Scientist: The target is uteroglobin, from Laurasiatheria: MRLFLSVLLVTLALCCSKANGITCPALVTEVEKFLFLSMPAYKATLQILYDPPQEIIVAKMTVKACTDQMSFENKMLISSTLAKAMENCK

The starting binder is a nanobody, numbered sequentially along its chain: QVQLQESGGGLVQAGGSLRLSCAASGNTDSIMGTGWYRQAPGKEREFVAGIISNGNIDYADSVKGRFTISRDNAKNTVYLQMNSLKPEDTAVYYCAVYVFGSARYIRRREYWGQGTQVTVSS

Colleague: All structures and changes in binding here are computed, and none is measured.

Scientist: In the first round, do Gly33→Ala and Ser53→Ala make the nanobody a weaker predicted binder?

Colleague: No, a stronger one in the prediction. In CDR1, Gly33 only grazes the target's Phe72 and Met76, whereas alanine rests its methyl against Phe72. In CDR2, Ala53 gives up serine's hydrogen bond to the backbone of target Phe36, but the binder's Asn54 gains a backbone bond to that residue, and its Gly101 gains one to target Thr29. Snugger nonpolar packing may help, though neither mutation can be credited alone. This becomes the working design.

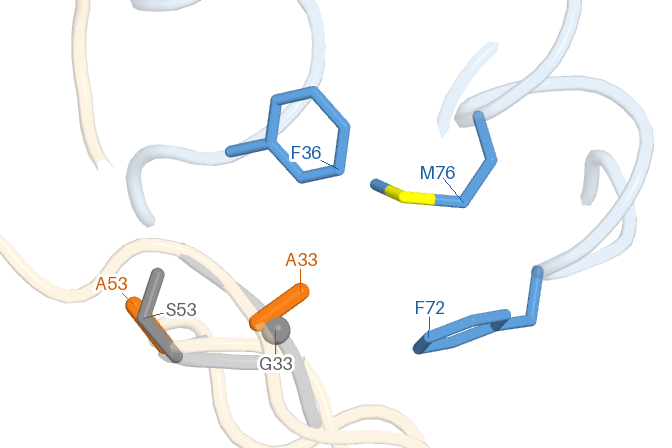
Gly33→Ala and Ser53→Ala beside target Phe36, Phe72 and Met76, with old side chains gray, new ones orange and target residues blue. Each close-up shows one of several predicted models, with close polar atoms joined by dashes; the text follows the consensus of the predictions, so the two can differ.

Scientist: If we swap in Gly50→Trp, is the binder expected to hold on any differently?

Colleague: Yes, it is predicted to lose hold badly. Gly50, in CDR2, lies just within reach of target Phe72, and with tryptophan there no reliable complex emerges. Glycine probably leaves room for the target's ring, which a bulky indole would take away. The working design stays.

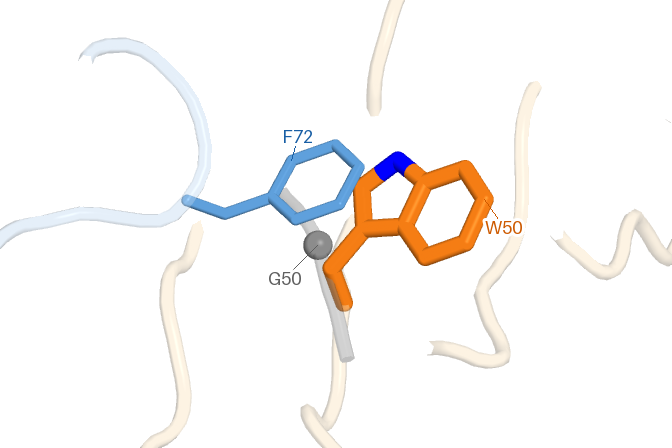
Gly50→Trp beside target Phe72.

Scientist: What is the expected outcome of Gly50→Ser, Ile52→Phe and Ala53→Ile?

Colleague: Probably much diminished binding, with no dependable pose. The binder's Ile52 sits against target Phe36, Phe72 and Lys75, while Gly50 and Ala53 skim the two rings. Enlarging all three may overcrowd CDR2, but their effects can't be separated. None is kept.

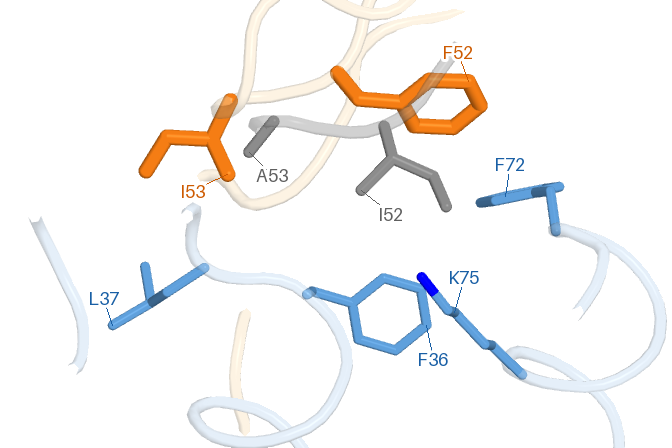
Ile52→Phe and Ala53→Ile near target Phe36, Leu37, Phe72 and Lys75.

Scientist: What do Tyr98→Pro, Ala103→Arg and Arg109→Gly do to binding?

Colleague: They weaken predicted binding greatly, so we drop them. In CDR3, Tyr98 leans on target Met76, Ala103 brushes Pro25 and Thr29, and Arg109 forms a salt bridge with Glu32. The variant can't be placed with confidence. It sheds an aromatic ring and a paired charge, and proline and glycine could also reshape the loop.

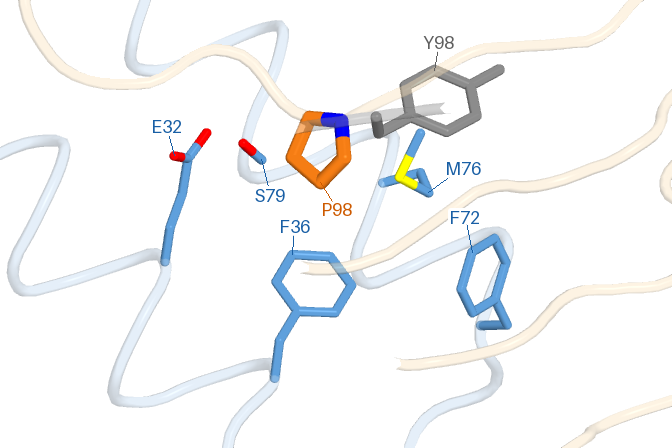
Tyr98→Pro near target Phe36, Phe72, Met76 and Ser79.

Scientist: Do Asn54→Ser and Gly101→Ile make it a weaker binder?

Colleague: Yes, far weaker by prediction, and no convincing pose remains. The binder's Asn54 bonds backbone to backbone with target Phe36 and touches Ser38. Its Gly101 makes backbone hydrogen bonds to target Thr29 and Glu32, a close approach that a branched side chain might obstruct. This round alone can't assign blame, and the pair is set aside.

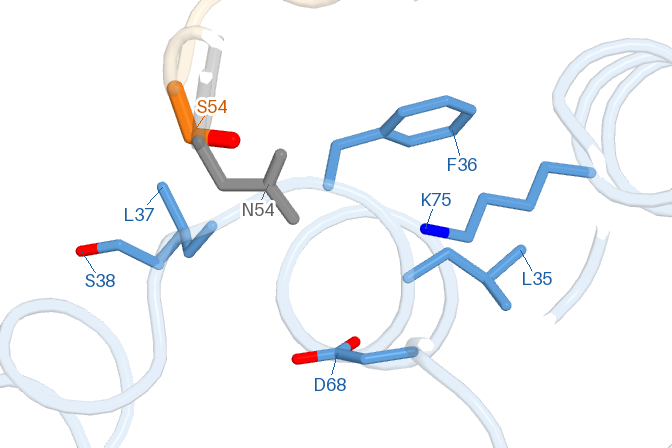
Asn54→Ser near target Phe36, Leu37, Ser38 and Asp68.

Scientist: With Asn54→Asp alone, does the binder hold on any differently?

Colleague: Yes, its predicted hold falls sharply, leaving no trustworthy complex. Aspartate is about the size of asparagine and could offer Phe36 the same backbone bond, so charge is the likelier problem. A carboxylate may be costly to shield from water against this target loop, with the target's Asp68 also nearby. Asn54 stays for this round.

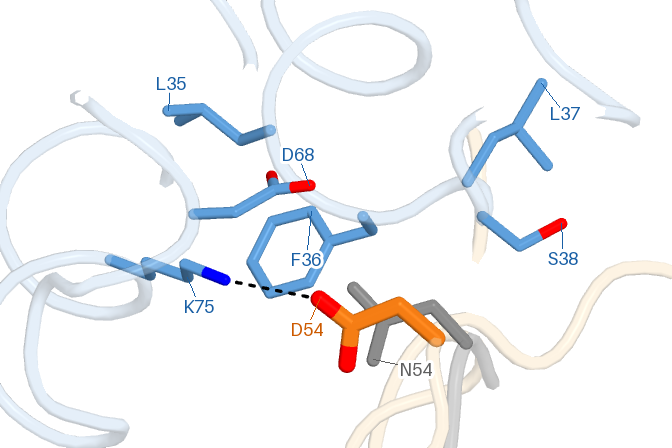
Asn54→Asp near target Phe36, Ser38, Asp68 and Lys75.

Scientist: What should we expect from Ile52→Gln with Ile106→Glu?

Colleague: Probably a large loss of binding. The binder's Ile52 supplies a nonpolar surface to target Phe36 and Phe72, while Ile106, in CDR3, has no consistent contact in the working design. A polar amide between those rings is a plausible cause, but the variant has no reliable pose and the added charge could matter too. Both are discarded.

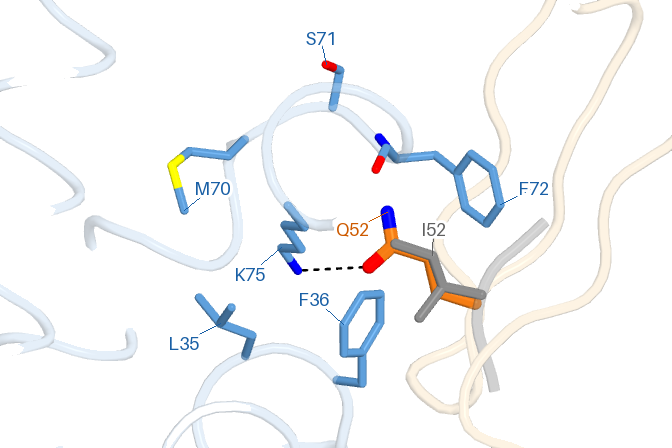
Ile52→Gln near target Phe36, Phe72 and Lys75.

Scientist: What do Ile51→Tyr, Ile52→Trp and Ile106→Tyr do?

Colleague: They severely weaken predicted binding and aren't kept. The binder's Ile51 only grazes target Phe72, Ile52 already fits against both phenylalanines, and Ile106 makes no lasting contact. No credible complex forms with the three aromatics. Rings can pair well with rings, but there may be too little space here.

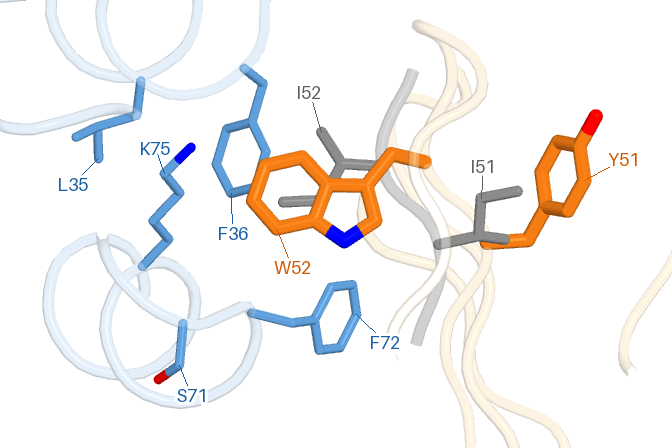
Ile52→Trp and Ile51→Tyr near target Phe36, Phe72 and Lys75.

Scientist: Do Thr34→Asp, Gly35→Asn and Ser102→Phe make the binder weaker?

Colleague: Yes, much weaker in the prediction, with its placement left uncertain. In CDR1, Thr34 and Gly35 lightly touch target Phe72, and in CDR3, Ser102 skims Pro25 and Thr29. Charge and polar bulk beside Phe72 could be unwelcome, as could a large ring beside the target's helix. The working design stands.

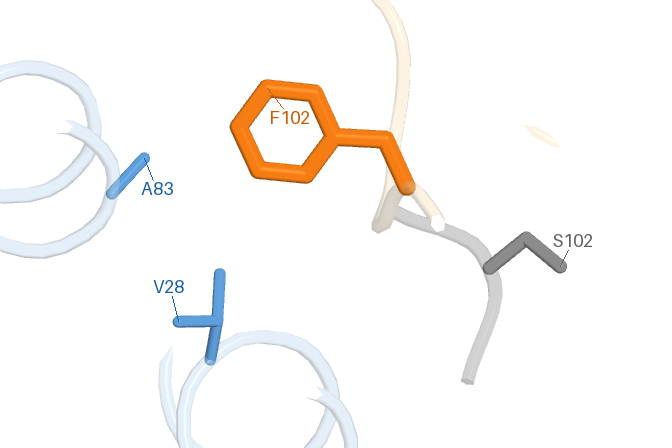
Ser102→Phe near target Val28 and Ala83.

Scientist: If we swap in Gly50→Leu and Ala53→Arg, does the hold change?

Colleague: Yes, it is predicted to lose most of its hold, so neither goes forward. Small residues that just reach target Phe72 and Phe36 become large ones, and no firm pose is found. That fits the idea of limited room at binder position 50, although arginine may contribute.

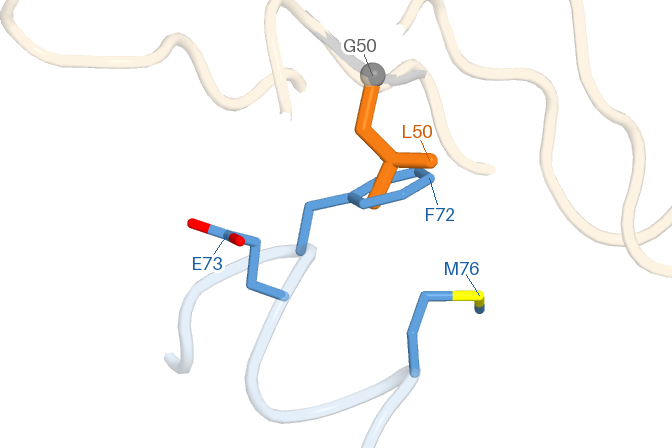
Gly50→Leu, laid onto the earlier design's pose, near target Phe72, Glu73 and Met76.

Scientist: What is the expected outcome of Asp58→Leu, Phe100→Trp and Gly101→Gln?

Colleague: Probably far poorer binding, and we leave them behind. The binder's Asp58 lies against target Ser71 and Phe72 and hydrogen-bonds to the Phe72 backbone, which leucine's side chain cannot do. Phe100 nestles against target Glu32, Phe36 and Leu37, next to Gly101's backbone bonds. Without a dependable pose, a lost bond and CDR3 crowding are both possible explanations.

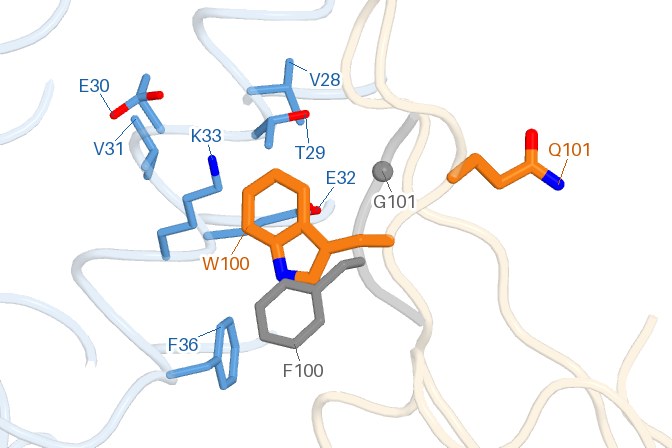
Phe100→Trp and Gly101→Gln, laid onto the earlier design's pose, near target Val28, Thr29, Glu32 and Phe36.

Scientist: What do Asn54→Met and Gly101→Glu do to binding?

Colleague: They weaken it greatly in the prediction, and the complex is unresolved. Both binder positions engage the target through their backbones, and both receive long side chains. Glutamate would also bring negative charge toward target Glu32, which may repel it. We keep neither.

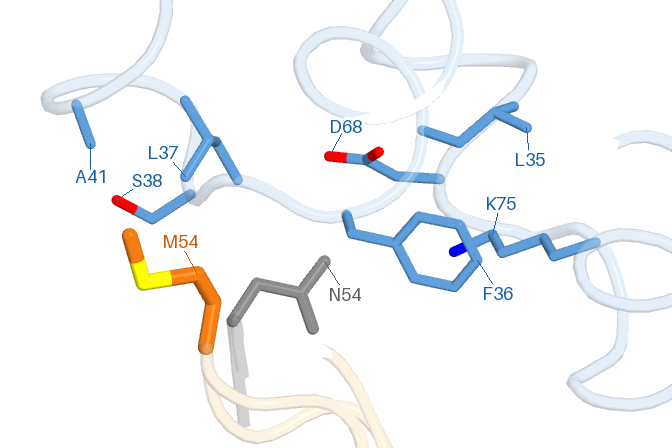
Asn54→Met, laid onto the earlier design's pose, near target Phe36, Leu37 and Ser38.

Scientist: Does Ala103→Ser make it a weaker binder?

Colleague: No, predicted binding is about the same. Alanine brushes target Pro25 and Thr29, while serine makes a backbone bond to Ala26. The binder gains some packing on target Met76, Phe72 and Ala83, but its Phe100 leaves Leu37 and its Gly101 loses the bond to Thr29. These shifts may cancel, and the working design keeps Ala103.

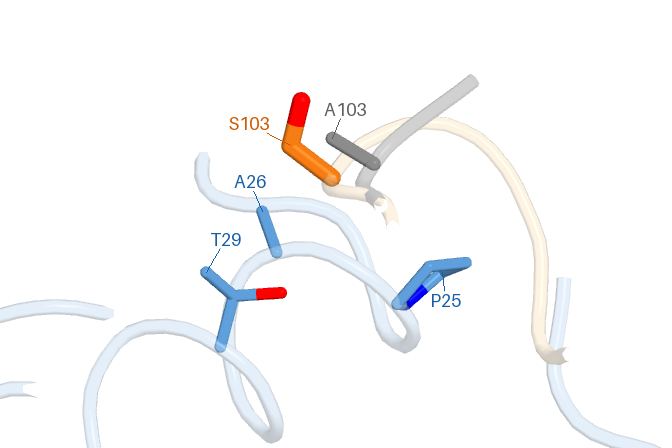
Ala103→Ser near target Pro25, Ala26 and Thr29.

Scientist: If we swap in Asn54→Ser by itself, is the hold any different?

Colleague: Yes, it is predicted to hold on better. Serine retains both the backbone bond to target Phe36 and the contact with Ser38. In CDR1, Met32 now reaches target Met76 and Ala33 reaches Phe36, although Ile52 leaves target Lys75 and Asn56 loses its bond to Asp68. A smaller neutral residue may let the loops settle closer. This also points to Gly101→Ile as the trouble in the earlier pairing. Ser54 joins the working design.

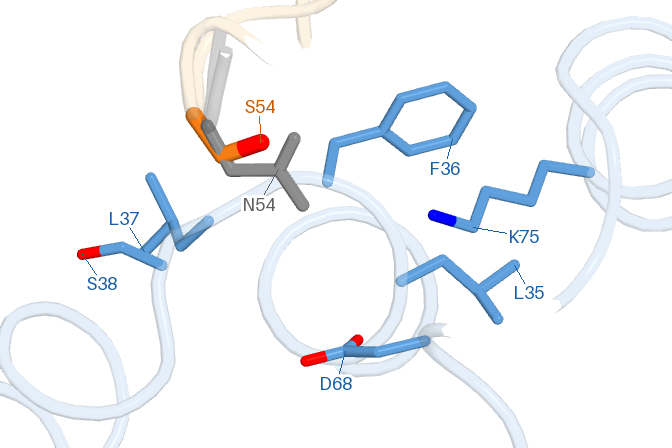
Asn54→Ser near target Phe36, Leu37, Ser38 and Lys75.

Scientist: What is the expected outcome of Ile57→Thr, Gly101→Ala and Glu110→Asp?

Colleague: Probably improved binding. The binder's Ala101 preserves the backbone bonds to target Thr29 and Glu32 and adds a methyl against Val28. Its Ile106 now meets target Pro25 and Val28, and Ser54 meets Leu37, while Ala103 slips off Ala26. Positions 57, in CDR2, and 110, in CDR3, have no steady target contact before or after. Alanine filling a small gap is the simplest reading, but it isn't isolated. All three are carried forward.

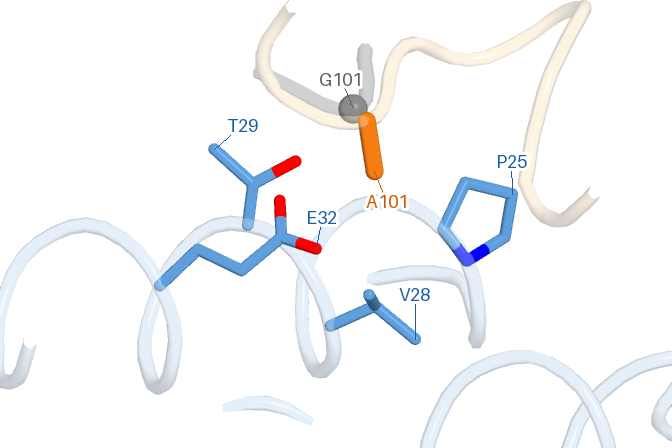
Gly101→Ala near target Pro25, Val28, Thr29 and Glu32.

Scientist: What do Ala33→Glu and Ser54→Trp do?

Colleague: They sharply weaken predicted binding and yield no reliable pose. The binder's Ala33 is tucked against target Phe36 and Phe72, likely a poor place for a charge. Ser54 lies close along target Phe36, Leu37 and Ser38, where tryptophan may not fit. Either could be responsible, and both are dropped.

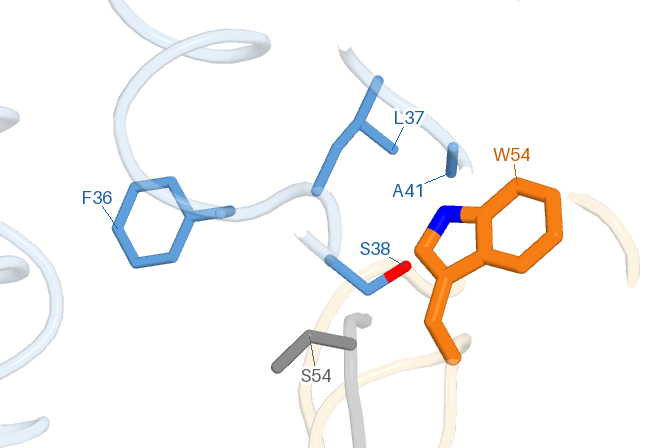
Ser54→Trp near target Phe36, Leu37, Ser38 and Ala41.

Scientist: Do Ile52→Val and Ala53→Ser make the binder weaker?

Colleague: Yes, it is predicted to be weaker. Valine still touches target Phe36 and Phe72, with one carbon fewer. Ser53 restores the hydrogen bond to the Phe36 backbone that alanine lacks, and Asn56 regains its bond to target Asp68, but Ser54 loses Leu37. Looser packing may outweigh the recovered bonds, though the contacts don't settle it. The working design is unchanged.

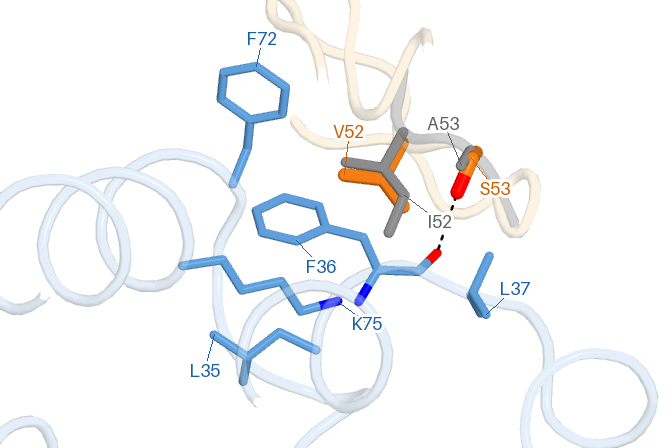
Ile52→Val and Ala53→Ser near target Phe36, Leu37 and Phe72.

Scientist: Which design comes out best overall?

Colleague: The one carrying Gly33→Ala, Ser53→Ala, Asn54→Ser, Ile57→Thr, Gly101→Ala and Glu110→Asp. It is predicted to bind far better than the start, with moderate confidence in its interface: QVQLQESGGGLVQAGGSLRLSCAASGNTDSIMATGWYRQAPGKEREFVAGIIASGNTDYADSVKGRFTISRDNAKNTVYLQMNSLKPEDTAVYYCAVYVFASARYIRRRDYWGQGTQVTVSS

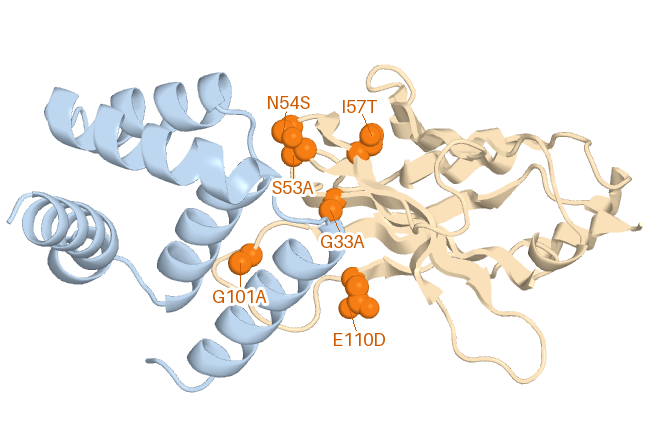
The final complex, with the target pale blue, the binder pale orange and side chains that differ from the start as orange spheres.

Scientist: So what does this target want from a binder?

Colleague: The predictions favor close, mostly nonpolar packing around the target's Phe36, Phe72 and Met76, supplied by the binder's Met32, Ala33, Phe47, Ile52, Tyr98 and Phe100, with Ile106 covering target Pro25, Val28 and Ala83. They favor small neutral residues where the chains come close: glycine at binder position 50, alanine at 33, 53 and 101, and serine at 54. The best design also has Asp58 bonding to the backbone of target Phe72, and Arg107 and Arg109 pairing with target Glu87 and Glu32.

They disfavor bulk at binder position 50 and negative charge at 54. Large side chains at 101, charge at 33 and replacements for Ile52 also look unfavorable, though these appear only alongside other mutations. Overall, the predictions favor adjustments about the size of a methyl group that preserve the backbone bonds at binder positions 54 and 101.